# Reading a minibinder's interface with a Listeria universal stress protein

The starting design is a 71-residue minibinder that lays one strand alongside a strand of its target, a universal stress protein from Listeria, and rests its third helix on the neighbouring surface.

Target sequence: MGNKYTRILVALDGSKQAEIAFLKAVELAKATGAKLGIASIVDVRSFSPNLSYDGVLEQLATEEATARLAEYKELAEKAEVTSVTTFLEAGNPKTLLARDIPAEFDADVLICGATGLNRIEKIVLGSVSAYVLQHAICDVLVVREK

Starting design: PLSEEVIERIAREAQARYPGFSLDEIRQMVRNRLANPEGGRYVIPKPADNDRALDLLENMVYIRELVEEYQ

Here is the predicted structure of the unmutated complex.
């Protein structure tokens, strides 16, 4: 038995990159029996107290993130991933994904997606994924659509 | 399989593009790609390469394409 990842983390934000990463994480978790962590992050600092005095915008964002986590958890369980843990967090997605959630889940890899690249040009990463690549406390697996 | 002469040629070409990596580092990257030829998957191991992580990813992509050209 060689070295393999046993605790795989992926974040959901509705982007194509996140979907590519999720599908790879499910594939890998199923193939290896690894535990899967799925995270969704609400950046509550984007909700001004004056613009959302009664907290409606934050509540709606939290409800949407909760529903998305439940859907993706069901998808992973239907794909026969044996252990799926969800994380709903409020805060800065860069530090939450590079450090806090990986530490809480004891992740040994975080999976990020990338799109649309040739050998001459830059890899296209979102700002959160670029930060995570440079600062994560665990290995980062970057995947591209075939 | 690629000869050691071709591996060395690929390593020198990749180092010319990414001079922040030693030839020894790049030779290891070439051998890792040959041993695990899965396209579209790039592991950035931590904590060893935090300061060079974006350049490391780009170099890995470049090396994969060079290897494919010699096969």
């Amino acid at each position: 038995m060689g070295n393999k990842y046993t605790r795989i983390l992926v974040a959901l934000d509705g982007s194509k990159q996140a979907e590519i990463a999720f599908l790879k994480a499910v594939e890998l978790a199923k193939a290896t029996g690894a535990k899967l962590g799925i995270a969704s992050i609400v950046d509550v600092r984007s909700f001004s107290p004056n613009l959302s005095y009664d907290g409606v915008l934050e509540q709606l964002a939290t409800e949407e993130a909760t529903a998305r986590l439940a859907e993706y958890k069901e998808l992973a369980e239907k794909a026969e991933v044996t252990s799926v843990t969800t994380f709903l967090e409020a805060g800065n997605p860069k530090t939450l994904l590079a450090r806090d959630i990986p530490a809480e889940f004891d992740a040994d890899v975080l999976i990020c997606g990338a799109t649309g690249l040739n050998r001459i040009e830059k890899i296209v990463l979102g700002s959160v994924s670029a930060y995570v690549l440079q600062h994560a406390i665990c290995d980062v697996l970057v995947v591209r659509e075939k | 399989p690629l000869s050691e002469e071709v591996i060395e040629r690929i390593a020198r070409e990749a180092q010319a593009r990414y001079p922040g990596f030693s030839l020894d580092e790049i030779r290891q990257m070439v051998r890792n790609r040959l041993a695990n030829p899965e396209g579209g998957r790039y592991v950035i191991p931590k904590p060893a390469d935090n300061d060079r992580a974006l350049d490391l990813l780009e170099n890995m992509v470049y090396i994969r394409e060079l290897v494919e050209e010699y096969q």

Structures and outcomes alike are computed: a prediction, not an experiment, settles each comparison.

Binder Gly40, Tyr42 and Ile44 form backbone hydrogen bonds with target Arg144, Val142 and Val140. Along the binder's helix, Ala53 and Leu54 lie against target Leu133 and Gln134, while Glu65 and Glu69 form salt bridges with target Arg119. Each round makes one or more swaps in the current lead, the best design so far.

## The helix and the paired strand

Q: In round 1, is the binder predicted to attach better after Glu58Trp/Tyr62Glu/Glu69Lys?

A: No, far less well. In the starting design, binder Glu58 touches target Ile123, while Tyr62 and Glu69 meet target Arg119. The variant cannot be placed reliably. Turning a salt-bridge partner into a positive lysine plausibly hurts, but the three swaps cannot be judged separately.

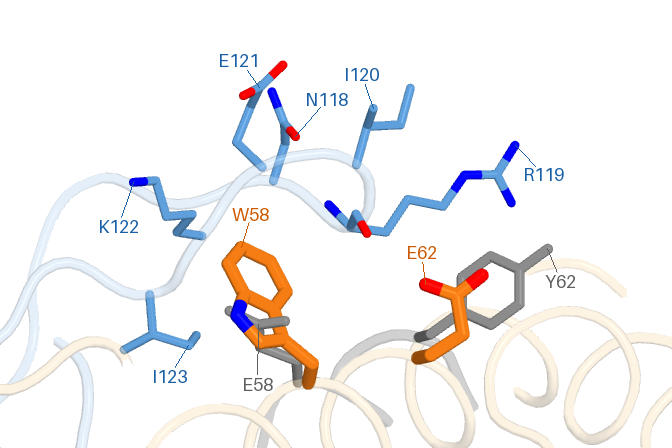
Glu58Trp and Tyr62Glu are laid onto the earlier pose near target Arg119 and Ile123, with old side chains gray, new ones orange and target residues blue. Throughout, dashed lines are the polar contacts of just the one model drawn; the text counts only contacts that most of the models share.

Q: What should we expect of Val43Ile/Ile44Arg/Asn50Gln in round 2?

A: Much weaker predicted engagement, with no dependable pose. Before the swaps, binder Val43 only grazes the target, Ile44 rests on target Leu133, and Asn50 meets target Gln134. A charged arginine would suit that leucine poorly, although its effect is not isolated.

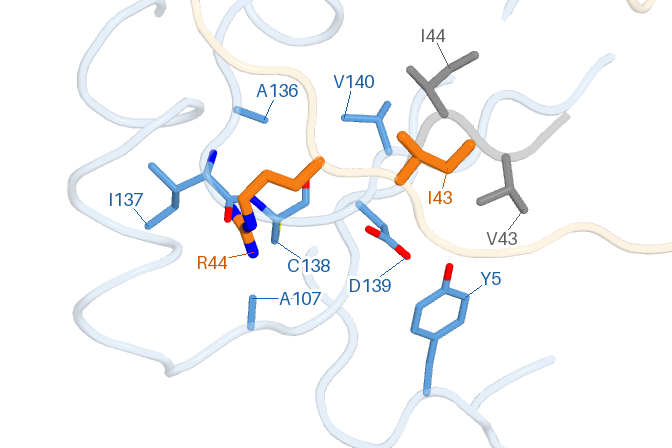
Val43Ile and Ile44Arg are laid onto the earlier pose near target Tyr5, Asp139 and Val140.

Q: Does predicted binding go down with Val43Leu in round 3?

A: Yes, steeply, and the starting design remains the current lead. Binder Val43 only brushes target Tyr5 and Asp139 through Leu141, and the variant has no trustworthy placement, so contacts explain little. Valine branches next to the backbone, which favors a strand; leucine may support that shape less well.

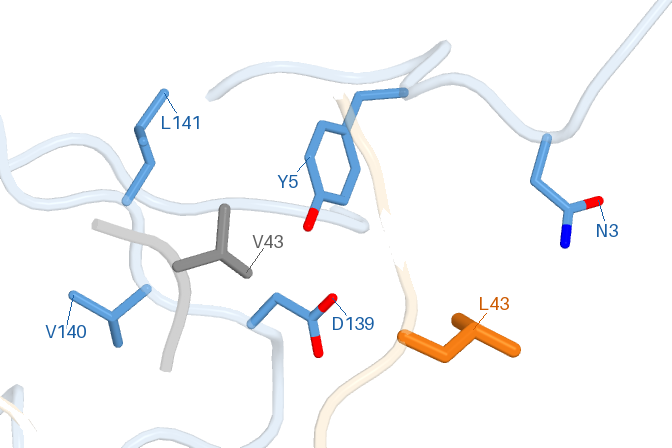
Val43Leu is laid onto the earlier pose beside target Tyr5, Asp139 and Leu141.

Q: Which way does predicted binding move with Arg41Tyr in round 4?

A: Upward, and this variant becomes the current lead. Arg41, on the binder's strand, holds a positive charge near target Lys24. Tyrosine keeps the contact with target Leu141 and also lies against the lysine, probably replacing repulsion with packing. Elsewhere, binder Val43 settles onto target Leu141 and binder Arg64 hydrogen-bonds to the backbone of target Leu117, while binder Tyr62 leaves target Arg119.

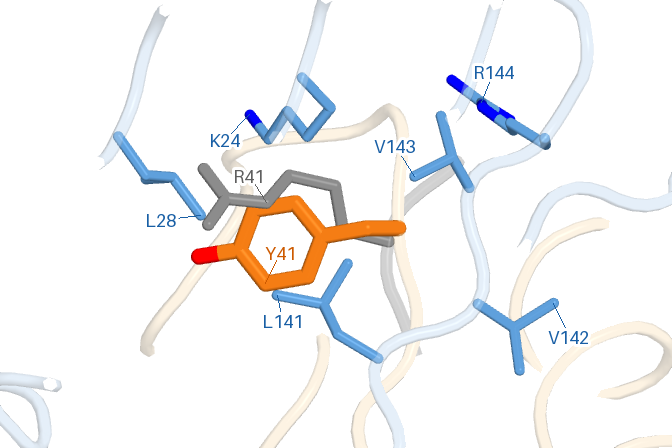
Arg41Tyr is shown with target Lys24, Leu28 and Leu141.

Q: In round 5, is the Ala53Ile variant expected to bind more tightly than the current lead?

A: No; predicted binding is weaker. On the binder's helix, Ala53 touches target Gln134, and isoleucine reaches target Leu133 as well. However, the nearby binder loop changes its contacts, with Pro47 losing both of those residues. The extra bulk may crowd this corner.

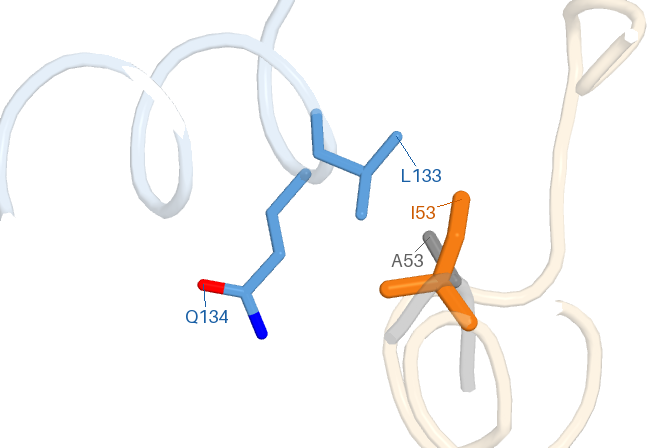
Ala53Ile is shown beside target Leu133 and Gln134.

Q: Does Tyr42Ile/Ile44Val/Glu65Asp gain or lose predicted affinity in round 6?

A: It loses predicted affinity. The strand's backbone bonds survive, binder Val44 still touches target Leu133, and Asp65 preserves the contacts with target Asn118 and Arg119. Binder position 42, though, no longer reaches target Leu117. The missing ring is a reasonable suspect, but the other shortened side chains may contribute.

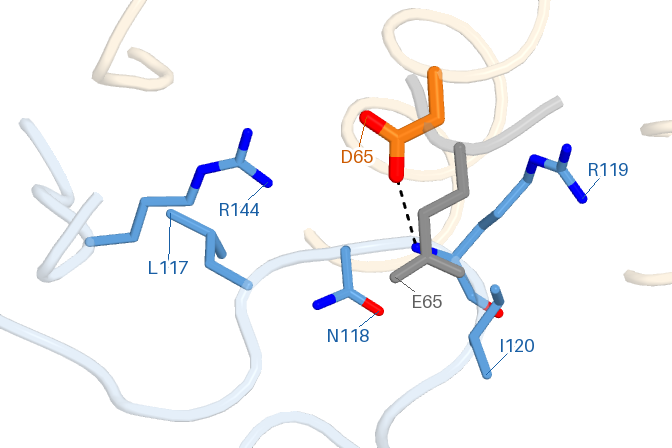
Glu65Asp is shown near target Leu117, Asn118 and Arg119.

Q: Is attachment predicted to improve after Tyr42Gly in round 7?

A: No, it is computed to be far poorer, and the binder's placement becomes uncertain. Binder Tyr42 covers target Leu117 while its backbone pairs with target Val142. Glycine offers no side chain and adds flexibility, so both the packing and the strand probably suffer.

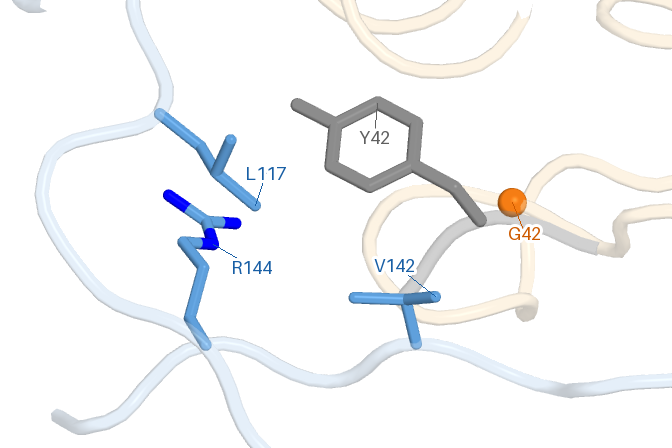
Tyr42Gly is shown with target Leu117, Val142 and Arg144.

Q: What consequence should Glu65Tyr have in round 8?

A: Probably little change in predicted engagement, so the swap is not kept. Glu65, late in the binder's helix, touches target Asn118 and bonds to the backbone of target Arg119, whereas tyrosine finds no lasting partner. Neighbours may compensate: binder Val61 gains target Ile120, and binder Arg64 shifts its hydrogen bond from target Leu117 to Asn118.

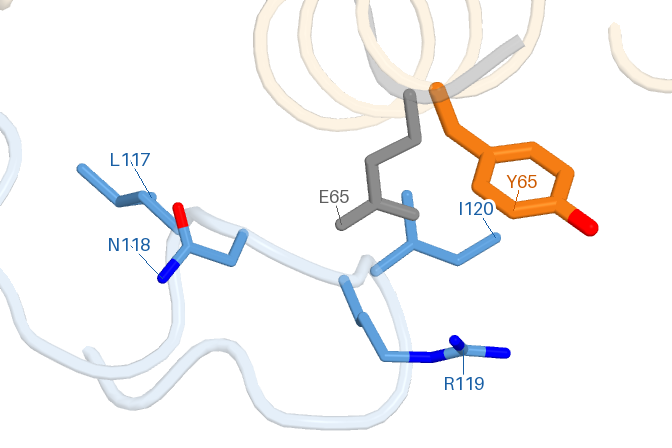
Glu65Tyr is shown near target Asn118, Arg119 and Ile120.

## The binder's loops and their neighbours

Q: Does predicted binding fall with Ala48Tyr in round 9?

A: No, it rises, and Tyr48 joins Tyr41 in the current lead. Curiously, this loop position gives up a backbone hydrogen bond with target Ala136, and the tyrosine makes no persistent target contact. The benefit may come from a rearranged loop: binder Lys46 gains hydrogen bonds to the backbones of target Leu133 and Gln134 as binder Pro47 leaves them.

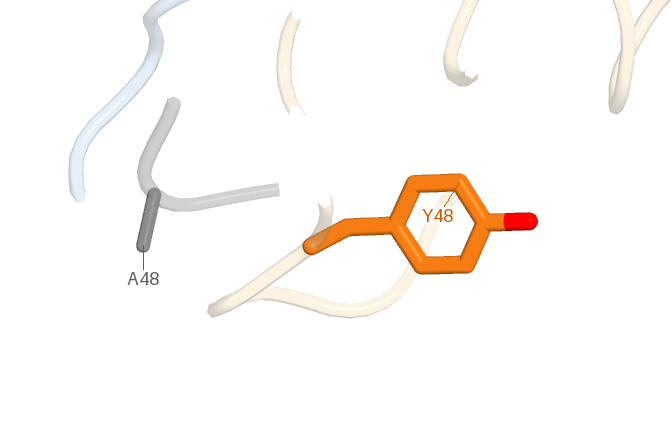
Ala48Tyr is shown with the earlier binder laid onto the variant's pose and no target residue near enough to draw.

Q: In which direction does Pro45Arg move predicted binding in round 10?

A: Sharply downward. Pro45, just past the binder's strand, hardly reaches target Asp139. Arginine lies against both that residue and target Met1, while binder Asn50 loses its packing with target His135. These changes scarcely explain so large a drop; perhaps proline's rigidity holds the loop in shape.

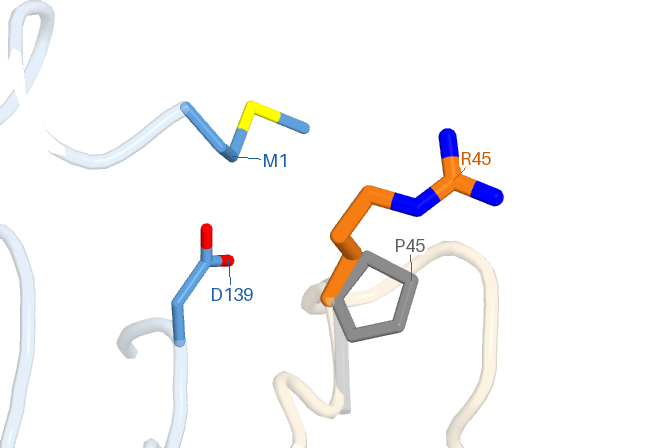
Pro45Arg is shown with target Met1 and Asp139.

Q: Is Tyr41Met/Lys46Gln/Asn50Ser, in round 11, predicted to bind more tightly than the current lead?

A: No; modelled binding is far weaker. Binder Met41 keeps target Lys24 but loses Leu141 and Val143. Binder Gln46 lacks the lysine's bonds to the backbones of target Leu133 and Gln134, and Ser50 falls short of target His135. Any of these losses could matter.

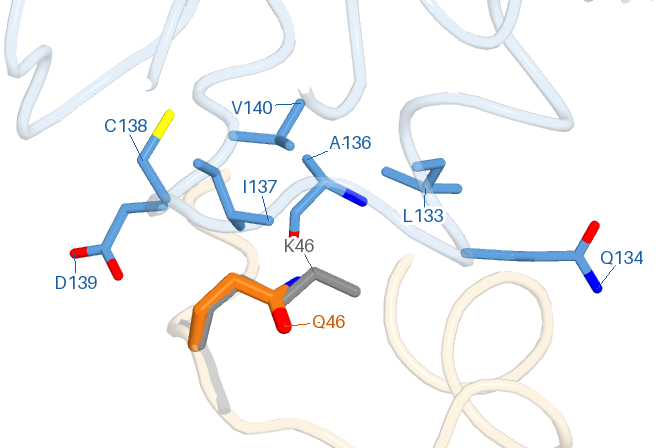
Lys46Gln is shown among target Leu133, Gln134, Cys138 and Asp139.

Q: Is predicted affinity gained or lost with Tyr18Gln in round 12?

A: A great deal is predicted to be lost. Tyr18 reaches from a separate binder loop onto target Ile120, a contact that glutamine does not sustain. Binder Asn50 also loses its hold on target His135. A broad ring likely suits the nonpolar isoleucine better than a flexible amide does.

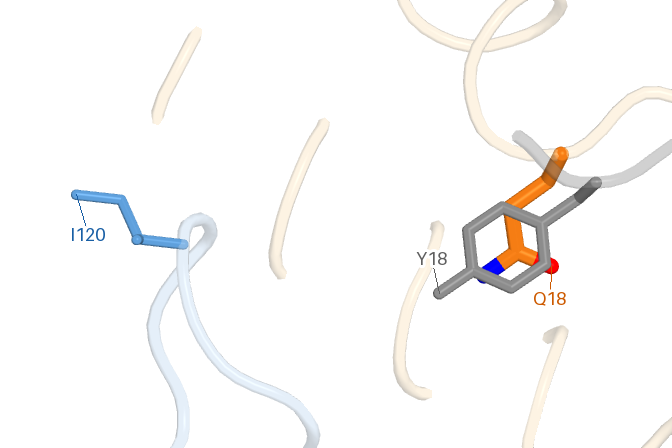
Tyr18Gln is shown beside target Ile120.

## The helix face and its surroundings

Q: In round 13, should the binder attach better after Ala53Lys?

A: No, it is predicted to attach much less well. Lysine touches target Gln134 as alanine does, but binder Lys46 loses its hydrogen bonds to the backbones of target Leu133 and Gln134. Both larger residues tried at position 53 disturb the loop's contacts, which suggests that space here is limited.

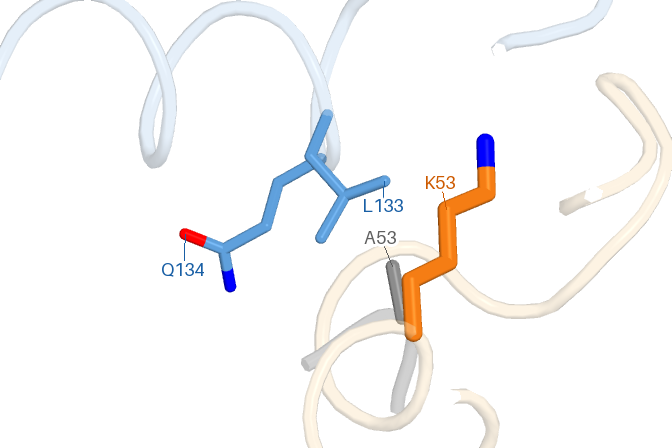
Ala53Lys is shown beside target Leu133 and Gln134.

Q: What do we predict for Glu58Asp in round 14?

A: Weaker computed engagement, so the current lead stands. This helix swap preserves the charge but shortens the side chain, whose contact moves from target Ile120 to Ile123. Aspartate may offer too little nonpolar surface to this pair of isoleucines.

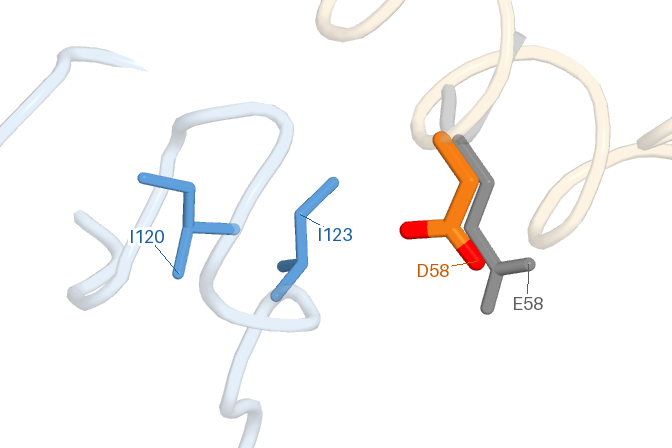
Glu58Asp is shown with target Ile120 and Ile123.

Q: Does predicted binding drop with Tyr18Phe/Val43Ile/Glu58Tyr in round 15?

A: No, it goes up, and all three swaps enter the current lead. Binder Phe18 keeps target Ile120, Ile43 keeps target Leu141, and Tyr58 spans target Ile120 and Ile123, where glutamate meets only the first. Covering both with a ring is an appealing explanation, but no swap is tested alone. Isoleucine also retains valine's branching near the backbone, unlike the leucine of round 3.

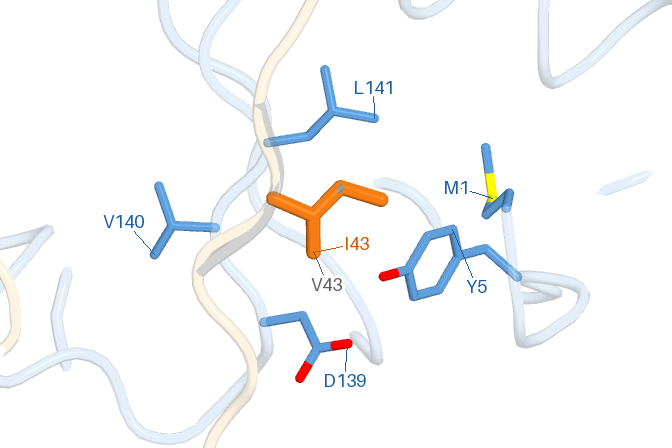
Val43Ile is shown near target Met1, Tyr5 and Leu141.

## The strand and its adjoining loop

Q: Where does Tyr48Ala take predicted binding in round 16?

A: In no clear direction, so Tyr48 stays. Alanine restores the backbone bond to target Ala136, and binder Pro47 returns to target Leu133 and Gln134 as Lys46 releases them. The loop seems to have two workable arrangements. The contacts do not explain why tyrosine's advantage in round 9 is absent here.

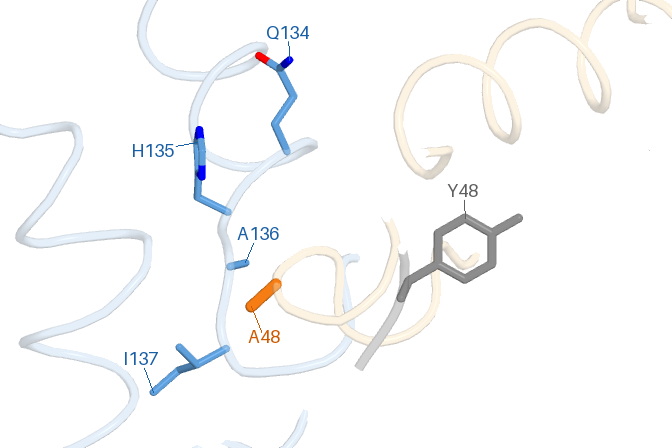
Tyr48Ala is shown near target Ala136 and Ile137, with the earlier binder laid onto the variant's pose.

Q: In round 17, is Tyr42Val/Ile44Leu/Asn50His expected to bind more tightly than the current lead?

A: No; predicted binding is far weaker, and the pose changes. Binder position 42 loses target Leu117 and Arg144, position 44 switches its backbone partner from target Val140 to Val142, and position 50 leaves target Gln134 and His135 for Glu27. Together, the original side chains appear to help keep the strands aligned.

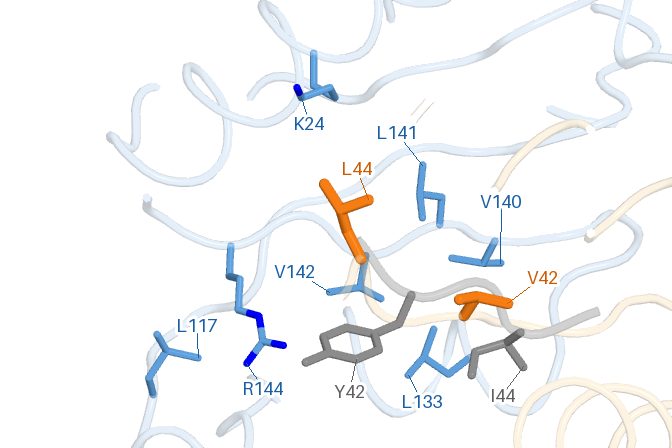
Tyr42Val and Ile44Leu are shown with target Leu117, Val140, Val142 and Arg144.

## What this target wants from a binder

The best design overall comes from round 15. It carries Tyr18Phe/Arg41Tyr/Val43Ile/Ala48Tyr/Glu58Tyr, ranks far above the start, and has a confidently predicted interface.

Final design: PLSEEVIERIAREAQARFPGFSLDEIRQMVRNRLANPEGGYYIIPKPYDNDRALDLLYNMVYIRELVEEYQ

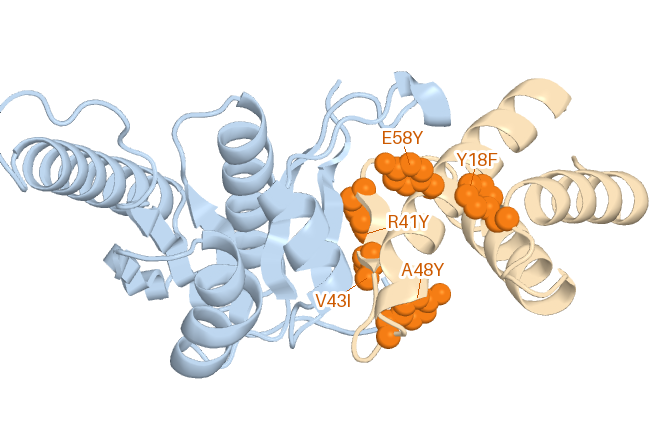
The whole final complex is shown with the target pale blue, the binder pale orange and side chains that differ from the start as orange spheres.

The predictions favor a binder whose residues 40 to 44 pair with the target strand from Val140 to Arg144. They prefer tyrosine to a positive charge at binder position 41, beside target Lys24, and a ring at 42 over target Leu117. Position 43 accepts valine or, in the final combination, isoleucine. Ile44 is retained, though it is never varied alone.

Around target Leu133 to His135, they favor a rigid Pro45 and a small Ala53 on the binder. Binder Lys46 and Asn50 supply hydrogen bonds whose separate worth is untested. Over target Ile120 and Ile123, they favor an aromatic residue at binder position 18 and, less certainly, tyrosine at 58. Binder positions 48 and 65 look more tolerant.

The predictions argue against glycine at binder position 42, leucine at 43, arginine at 45, bulk at 53, glutamine at 18 and aspartate at 58. They also caution against judging a swap by added contact alone, since Arg45 and Ile53 each touch more of the target yet lower predicted binding.